Engineer: The target is a protein containing a PadR-type transcription regulator N-terminal domain.

Target sequence: MSTDDTTAGHLQELRRGTVVLGCLVRLREPDYGYALLESLNELGITVDANTLYPLLRRLEKQGLLTSEWNTDEARPRKFYRTSPAGEQLAGVLTADWKNIDRALTRLTSGDDR

Starting minibinder, 81 residues: SVEENLQQALDLALKYLAMNPEAAKASAPLLEQLKATTDKKEKGKILRRIMSIIVKLVPDEDITDQDEIFFDKIFDALDNQ

The predicted pose of the binder on its target:
Amino acid sequence: MSTDDTTAGHLQELRRGTVVLGCLVRLREPDYGYALLESLNELGITVDANTLYPLLRRLEKQGLLTSEWNTDEARPRKFYRTSPAGEQLAGVLTADWKNIDRALTRLTSGDDR
Amino acid sequence: SVEENLQQALDLALKYLAMNPEAAKASAPLLEQLKATTDKKEKGKILRRIMSIIVKLVPDEDITDQDEIFFDKIFDALDNQ
Repeated sequence: MSTDDTTAGHLQELRRGTVVLGCLVRLREPDYGYALLESLNELGITVDANTLYPLLRRLEKQGLLTSEWNTDEARPRKFYRTSPAGEQLAGVLTADWKNIDRALTRLTSGDDR
Repeated sequence: SVEENLQQALDLALKYLAMNPEAAKASAPLLEQLKATTDKKEKGKILRRIMSIIVKLVPDEDITDQDEIFFDKIFDALDNQ
């Protein structure tokens, strides 16, 4: 097992959930998968399409997103929107992220003494 | 290329029309129109109409993640020609 594989695995573990939170917050305004992909990557939340699209369907099955096909002849696309349950989860995840950030900052700075 | 994007869109449409007889029936006049059409912009418009029929009649669960990705990318490319 190479150190690149080990580092990539731990980075993935650290970042797991950040894409979920990003999706839930960004989709307060409805959008389709490719537009969301571009928005997240522009913000520095790096994700590829093969990761993002299955995640969107999983979040929908969990009731955290709703979706609708827009059948306008010019652009038939599937739009996703954060549900009320998704909004509640986004709040919980945001608060927990802030707590984790504070805790880790104390550890890395040595303030836990 | 435009021609590659049109072919990819057609291949995607034919895949779903083969699986869903109601969508195939509703799309049949548009497929005939597509065969008679040589203008690439008009072909794109016809294919978008066929795909609109598909997303209305094919259950969402039968549309794969990979095909949703292709759908988003292909029609973005066709819109820009």

Where do they meet?

Analyst: The target's site spans helix residues such as Y34, Y53 and R57, strand residues W69, K78 and Y80, and a loop carrying T71, R75 and P76. The binder faces it with helix 3, helix 4 and the loop between them. Every structure and outcome here comes from computation, not from an assay.

Engineer: Each candidate is compared with the incumbent, the best design so far. Which way does I63Q/D76H shift affinity?

Analyst: Downward; predicted affinity drops sharply. In the incumbent, binder I63 rests against target W69 and makes a backbone hydrogen bond to target R57, while binder D76 forms a salt bridge with target R77. The candidate cannot be placed reliably, and neither edit can be singled out.

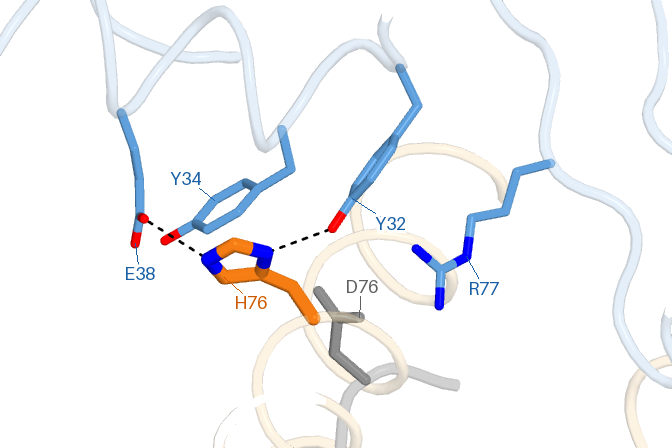
D76H, with the old side chain gray, the new one orange, and target Y32, Y34, E38 and R77 blue. These views use one predicted model apiece and draw its polar contacts as dashes; the text counts only contacts that most of the models share.

Engineer: If R49A/E68D were built, would it beat the incumbent?

Analyst: Probably not; it is predicted to fall far short. Binder R49 only grazes target E73, but binder E68, on helix 4, lies against target Y53 and K78, pairs with R57 and hydrogen-bonds to Y80. No dependable pose emerges. Aspartate may be too short to reach those partners, though R49A could contribute.

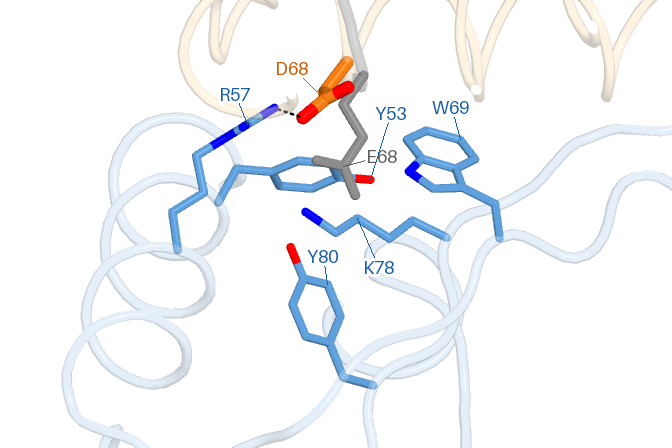
E68D among target Y53, R57, K78 and Y80.

Engineer: Does R48W/V55S strengthen binding?

Analyst: No, modelled binding gets weaker. On helix 3, binder W48 extends the arginine's contact with target A74 to R75 and P76, and binder S55 still meets target W69. Binder D72, however, loses its salt bridge to target R77. A small polar serine may also suit the tryptophan ring less well than valine.

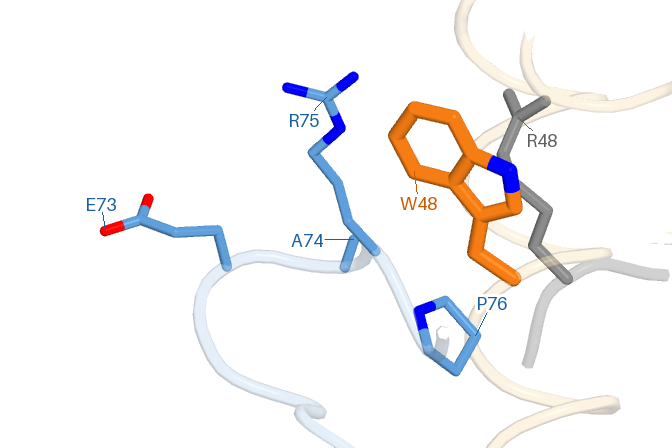
R48W beside target A74, R75 and P76.

Engineer: Is binding worse or better with D65A/D76V?

Analyst: Better, by prediction, so both helix 4 edits carry forward. Binder A65 keeps the aspartate's contacts with target Y53 and P54 and adds R57. Binder position 76 trades its salt bridge to target R77 for packing against Y34. Nonpolar side chains plausibly suit these ring surfaces, but the credit cannot be divided.

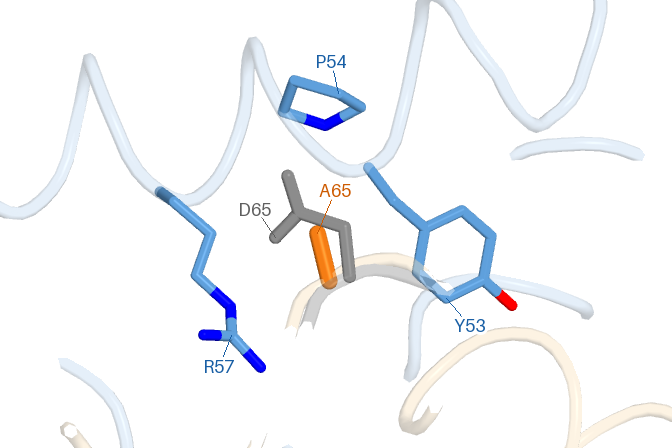
D65A beside target Y53, P54 and R57.

Engineer: Does D72I compromise recognition of the target?

Analyst: Yes, predicted recognition suffers badly. Binder D72, on helix 4, nestles among target Y32, Y34 and Y53, hydrogen-bonding to Y53 and the backbone of Y34. Isoleucine's side chain can make neither bond, which probably explains why the candidate finds no convincing placement.

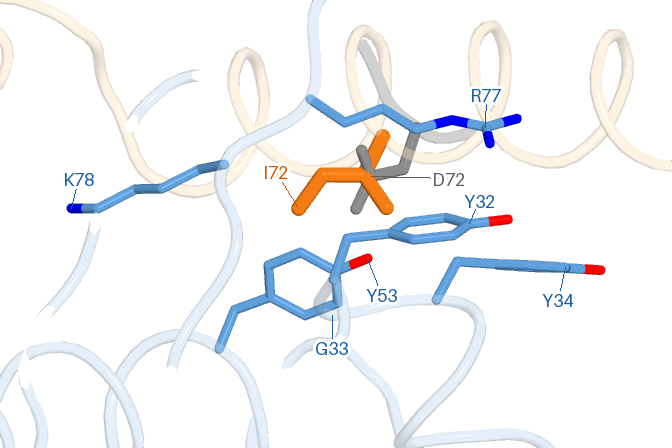
D72I laid onto the incumbent's pose, near target Y32, Y34 and Y53.

Engineer: How does F71M alter recognition?

Analyst: Recognition improves in the prediction, and this candidate becomes the incumbent. Binder F71, on helix 4, touches only target W69 in the outgoing design, whereas methionine reaches both W69 and P76. A flexible hydrophobic chain may fit between them better than a rigid ring.

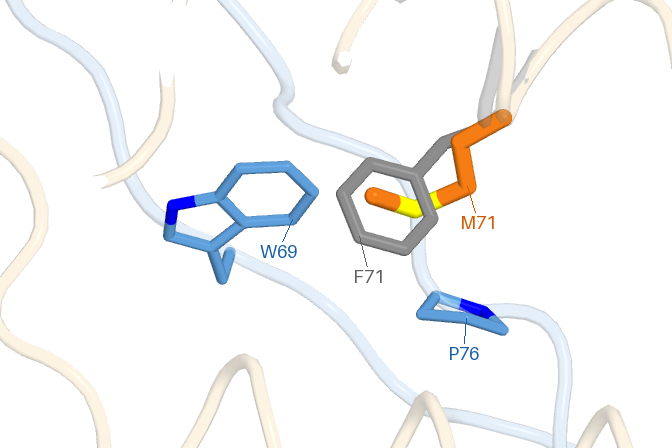
F71M beside target W69 and P76.

Engineer: In which direction does V55K/T64R move affinity?

Analyst: Downward; a large drop is expected, with no trustworthy pose. Binder V55 sits against target W69 and P76, and binder T64, in the loop, makes a backbone hydrogen bond to target R57. Lysine would put charge on a nonpolar patch, and arginine could repel R57; either might be responsible.

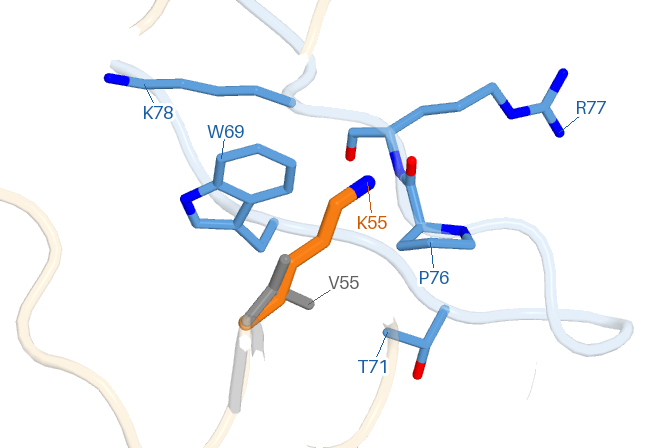
V55K laid onto the incumbent's pose, near target W69, T71 and P76.

Engineer: Would an A65D/D72L candidate outdo the incumbent?

Analyst: Probably not; its computed binding is far weaker. The binder shifts, and its position 72 loses both hydrogen bonds, leaving target Y32 and Y34 to lie against Y53, W69 and K78. Binder D65 leaves target Y53 and forms salt bridges with R57 and K61. These new pairings apparently cannot offset the losses.

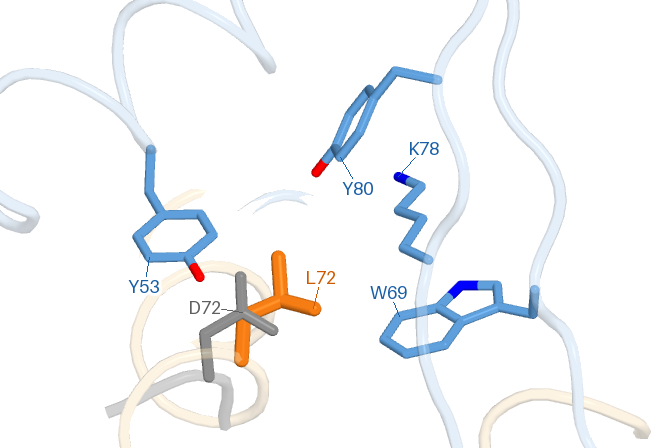
D72L with the old binder laid onto the new pose, near target Y53, W69 and K78.

Engineer: Does T64E/A65D make binding stronger?

Analyst: No, predicted binding weakens. Binder position 64 loses its backbone hydrogen bond to target R57 and finds no lasting replacement. Binder D65 stays on target Y53 and turns alanine's packing against R57 into a salt bridge. An added charge pair is therefore no guarantee of improvement.

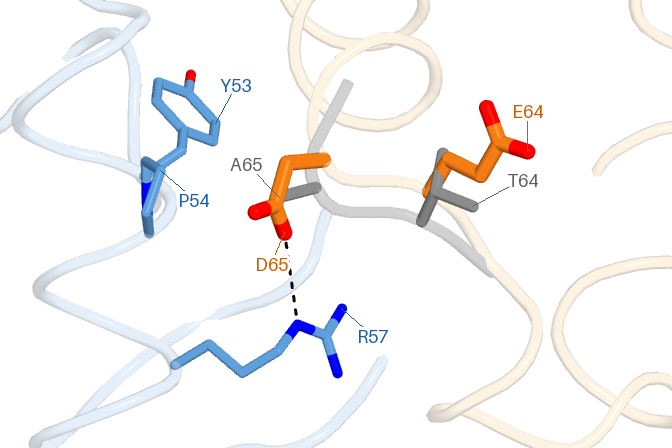
A65D and T64E beside target Y53, P54 and R57.

Engineer: With K56E/K73M, is binding worse or better?

Analyst: Neither; modelled binding is about the same, so the incumbent stays. Binder position 56, on helix 3, lets go of target T71. Binder position 73, on helix 4, goes from brushing target A49 to resting on Y34. The effects may cancel, or both may be small.

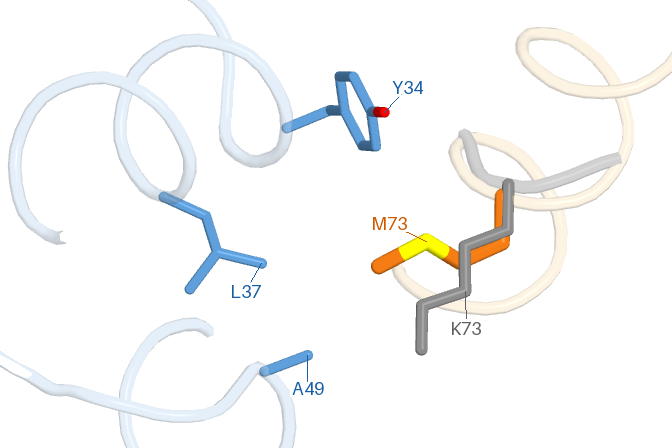
K73M near target Y34, L37 and A49.

Engineer: Does S52R compromise recognition?

Analyst: Yes, recognition is predicted to worsen. On helix 3, binder R52 keeps serine's contact with target T71 and adds a hydrogen bond to the backbone of the target's own D72. Packing against that target loop also grows elsewhere, so the contacts do not explain the decline.

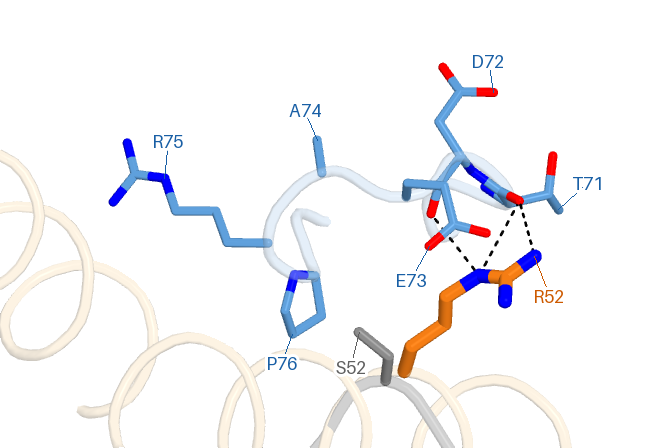
S52R beside the target's stretch from T71 to P76.

Engineer: What does I63W/D72S do to recognition?

Analyst: Computed recognition worsens greatly, and the binder's placement becomes uncertain. Serine is probably too small to replace binder D72 among the target's tyrosines. Tryptophan might also crowd the spot where binder I63 meets target R57 and W69.

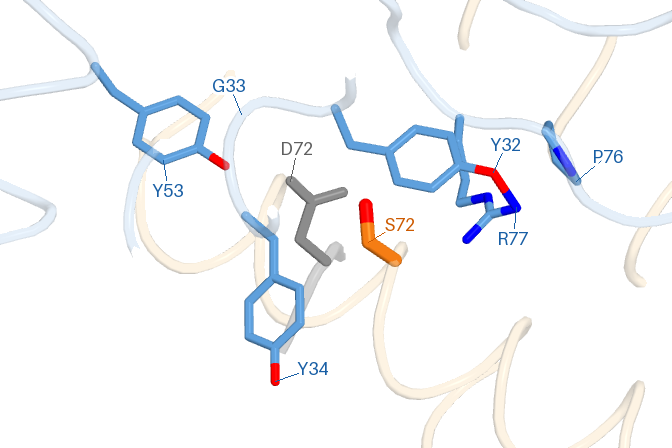
D72S among target Y32, Y34 and Y53.

Engineer: Which way does affinity go with T64N/D72L?

Analyst: Downward; predicted affinity falls steeply, and no reliable pose remains. Leucine lacks the hydrogen-bonding group that binder D72 offers target Y34 and Y53, consistent with the earlier losses there. Whether the other edit disturbs binder T64's backbone bond to target R57 is unresolved.

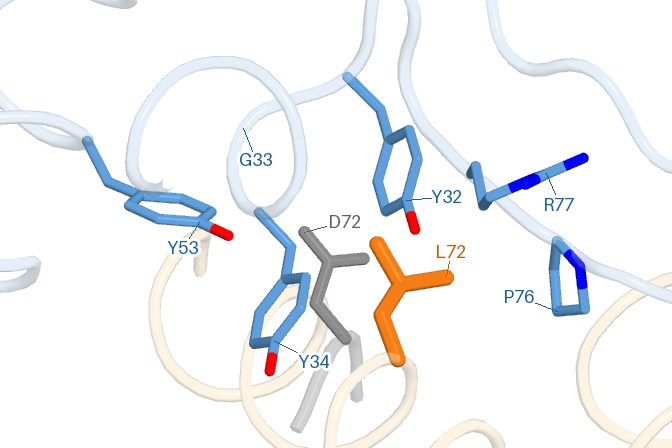
D72L laid onto the incumbent's pose, near target Y32, Y34 and Y53.

Engineer: Assuming R48P/I69Y were built, would it beat the incumbent?

Analyst: Most likely, yes; predicted binding improves, and both edits are kept. On helix 4, binder Y69 retains isoleucine's contacts with target A49 and Y53 and adds Y34. Binder position 48 moves from target A74 to R75. The gain comes although binder D72 loses its bond to the backbone of target Y34. Broader aromatic packing may help, but the proline could matter too.

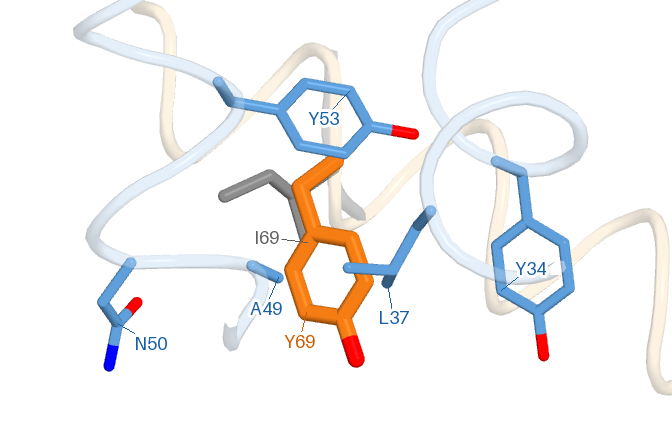
I69Y beside target Y34, A49 and Y53.

Engineer: Does S52Y/K73W strengthen binding?

Analyst: No, binding is expected to weaken. Binder Y52 keeps target T71 and adds E73, while binder W73 lies on target Y34, as the incumbent's lysine does. Binder K56 loses its contact with target T71. The extra bulk may fit poorly, though neither edit is isolated.

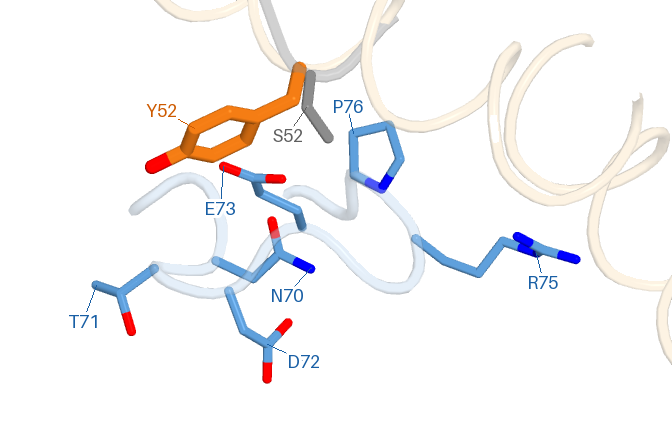
S52Y near target T71, E73 and P76.

Engineer: Is binding worse or better with Y69F?

Analyst: Neither; predicted binding is essentially unchanged, and the incumbent keeps Y69. Phenylalanine covers the same target residues, Y34, A49 and Y53, suggesting that the ring does the packing and the hydroxyl adds little.

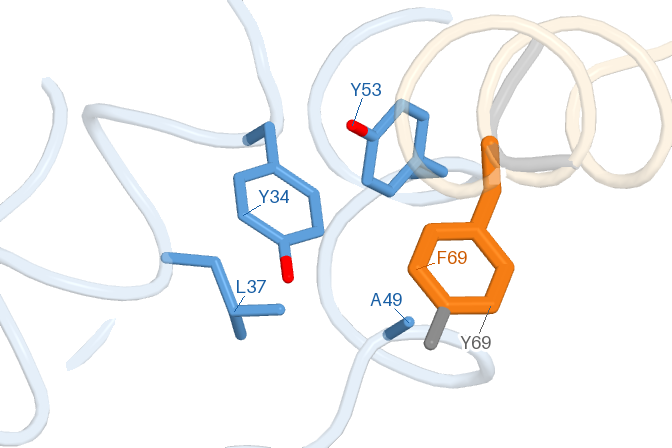
Y69F beside target Y34, A49 and Y53.

Engineer: Does K56R/D72N compromise recognition?

Analyst: Yes, severely, according to the prediction. Binder R56 keeps lysine's contact with target T71 and adds a hydrogen bond. Binder N72 stays against target Y32 and Y34 but loses both packing and hydrogen bonding with Y53. Asparagine is close to aspartate in size, so the carboxylate itself may be needed, although K56R could share the blame.

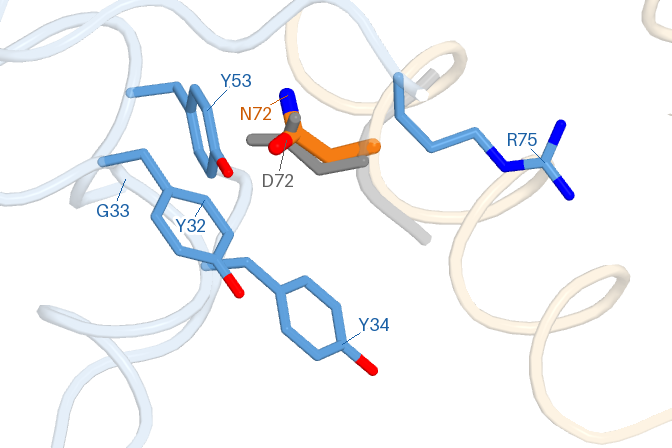
D72N among target Y32, Y34 and Y53.

Engineer: Which design comes out best overall?

Analyst: The one carrying R48P/D65A/I69Y/F71M/D76V. It is predicted to bind far better than the start, with a confidently modelled interface.

Final sequence: SVEENLQQALDLALKYLAMNPEAAKASAPLLEQLKATTDKKEKGKILPRIMSIIVKLVPDEDITAQDEYFMDKIFVALDNQ

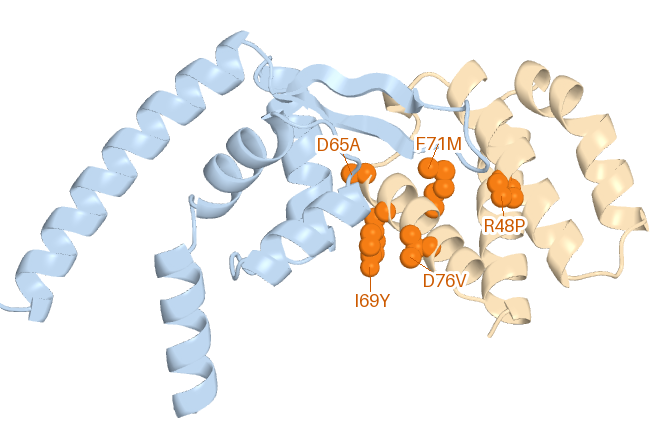
The final complex, with the target pale blue, the binder pale orange, and side chains that differ from the start as orange spheres.

Engineer: What does this target want from a binder?

Analyst: The predictions favor well-placed acids on helix 4, surrounded by nonpolar packing. The clearest case is binder D72 among target Y32, Y34 and Y53: every candidate replacing it fares far worse, including the lone edit D72I. Binder E68 appears to need glutamate's reach to target R57 and Y80, though that rests on a paired edit.

Around them, the predictions favor methionine at binder position 71, against target W69 and P76, and either tyrosine or phenylalanine at binder position 69, against target Y34 and Y53. Binder Y69 arrives with P48, and A65 with V76, so their benefits are established only in pairs. The favored design also keeps binder V55 on target W69, and binder I63 and T64 with their backbone bonds to target R57.

The predictions argue against bulky residues at binder position 52 and, less certainly, against polar residues at binder position 55, a return to D65, or changes to I63 and T64. Extra contacts at the rim do not reliably help, and none here makes up for losing binder D72.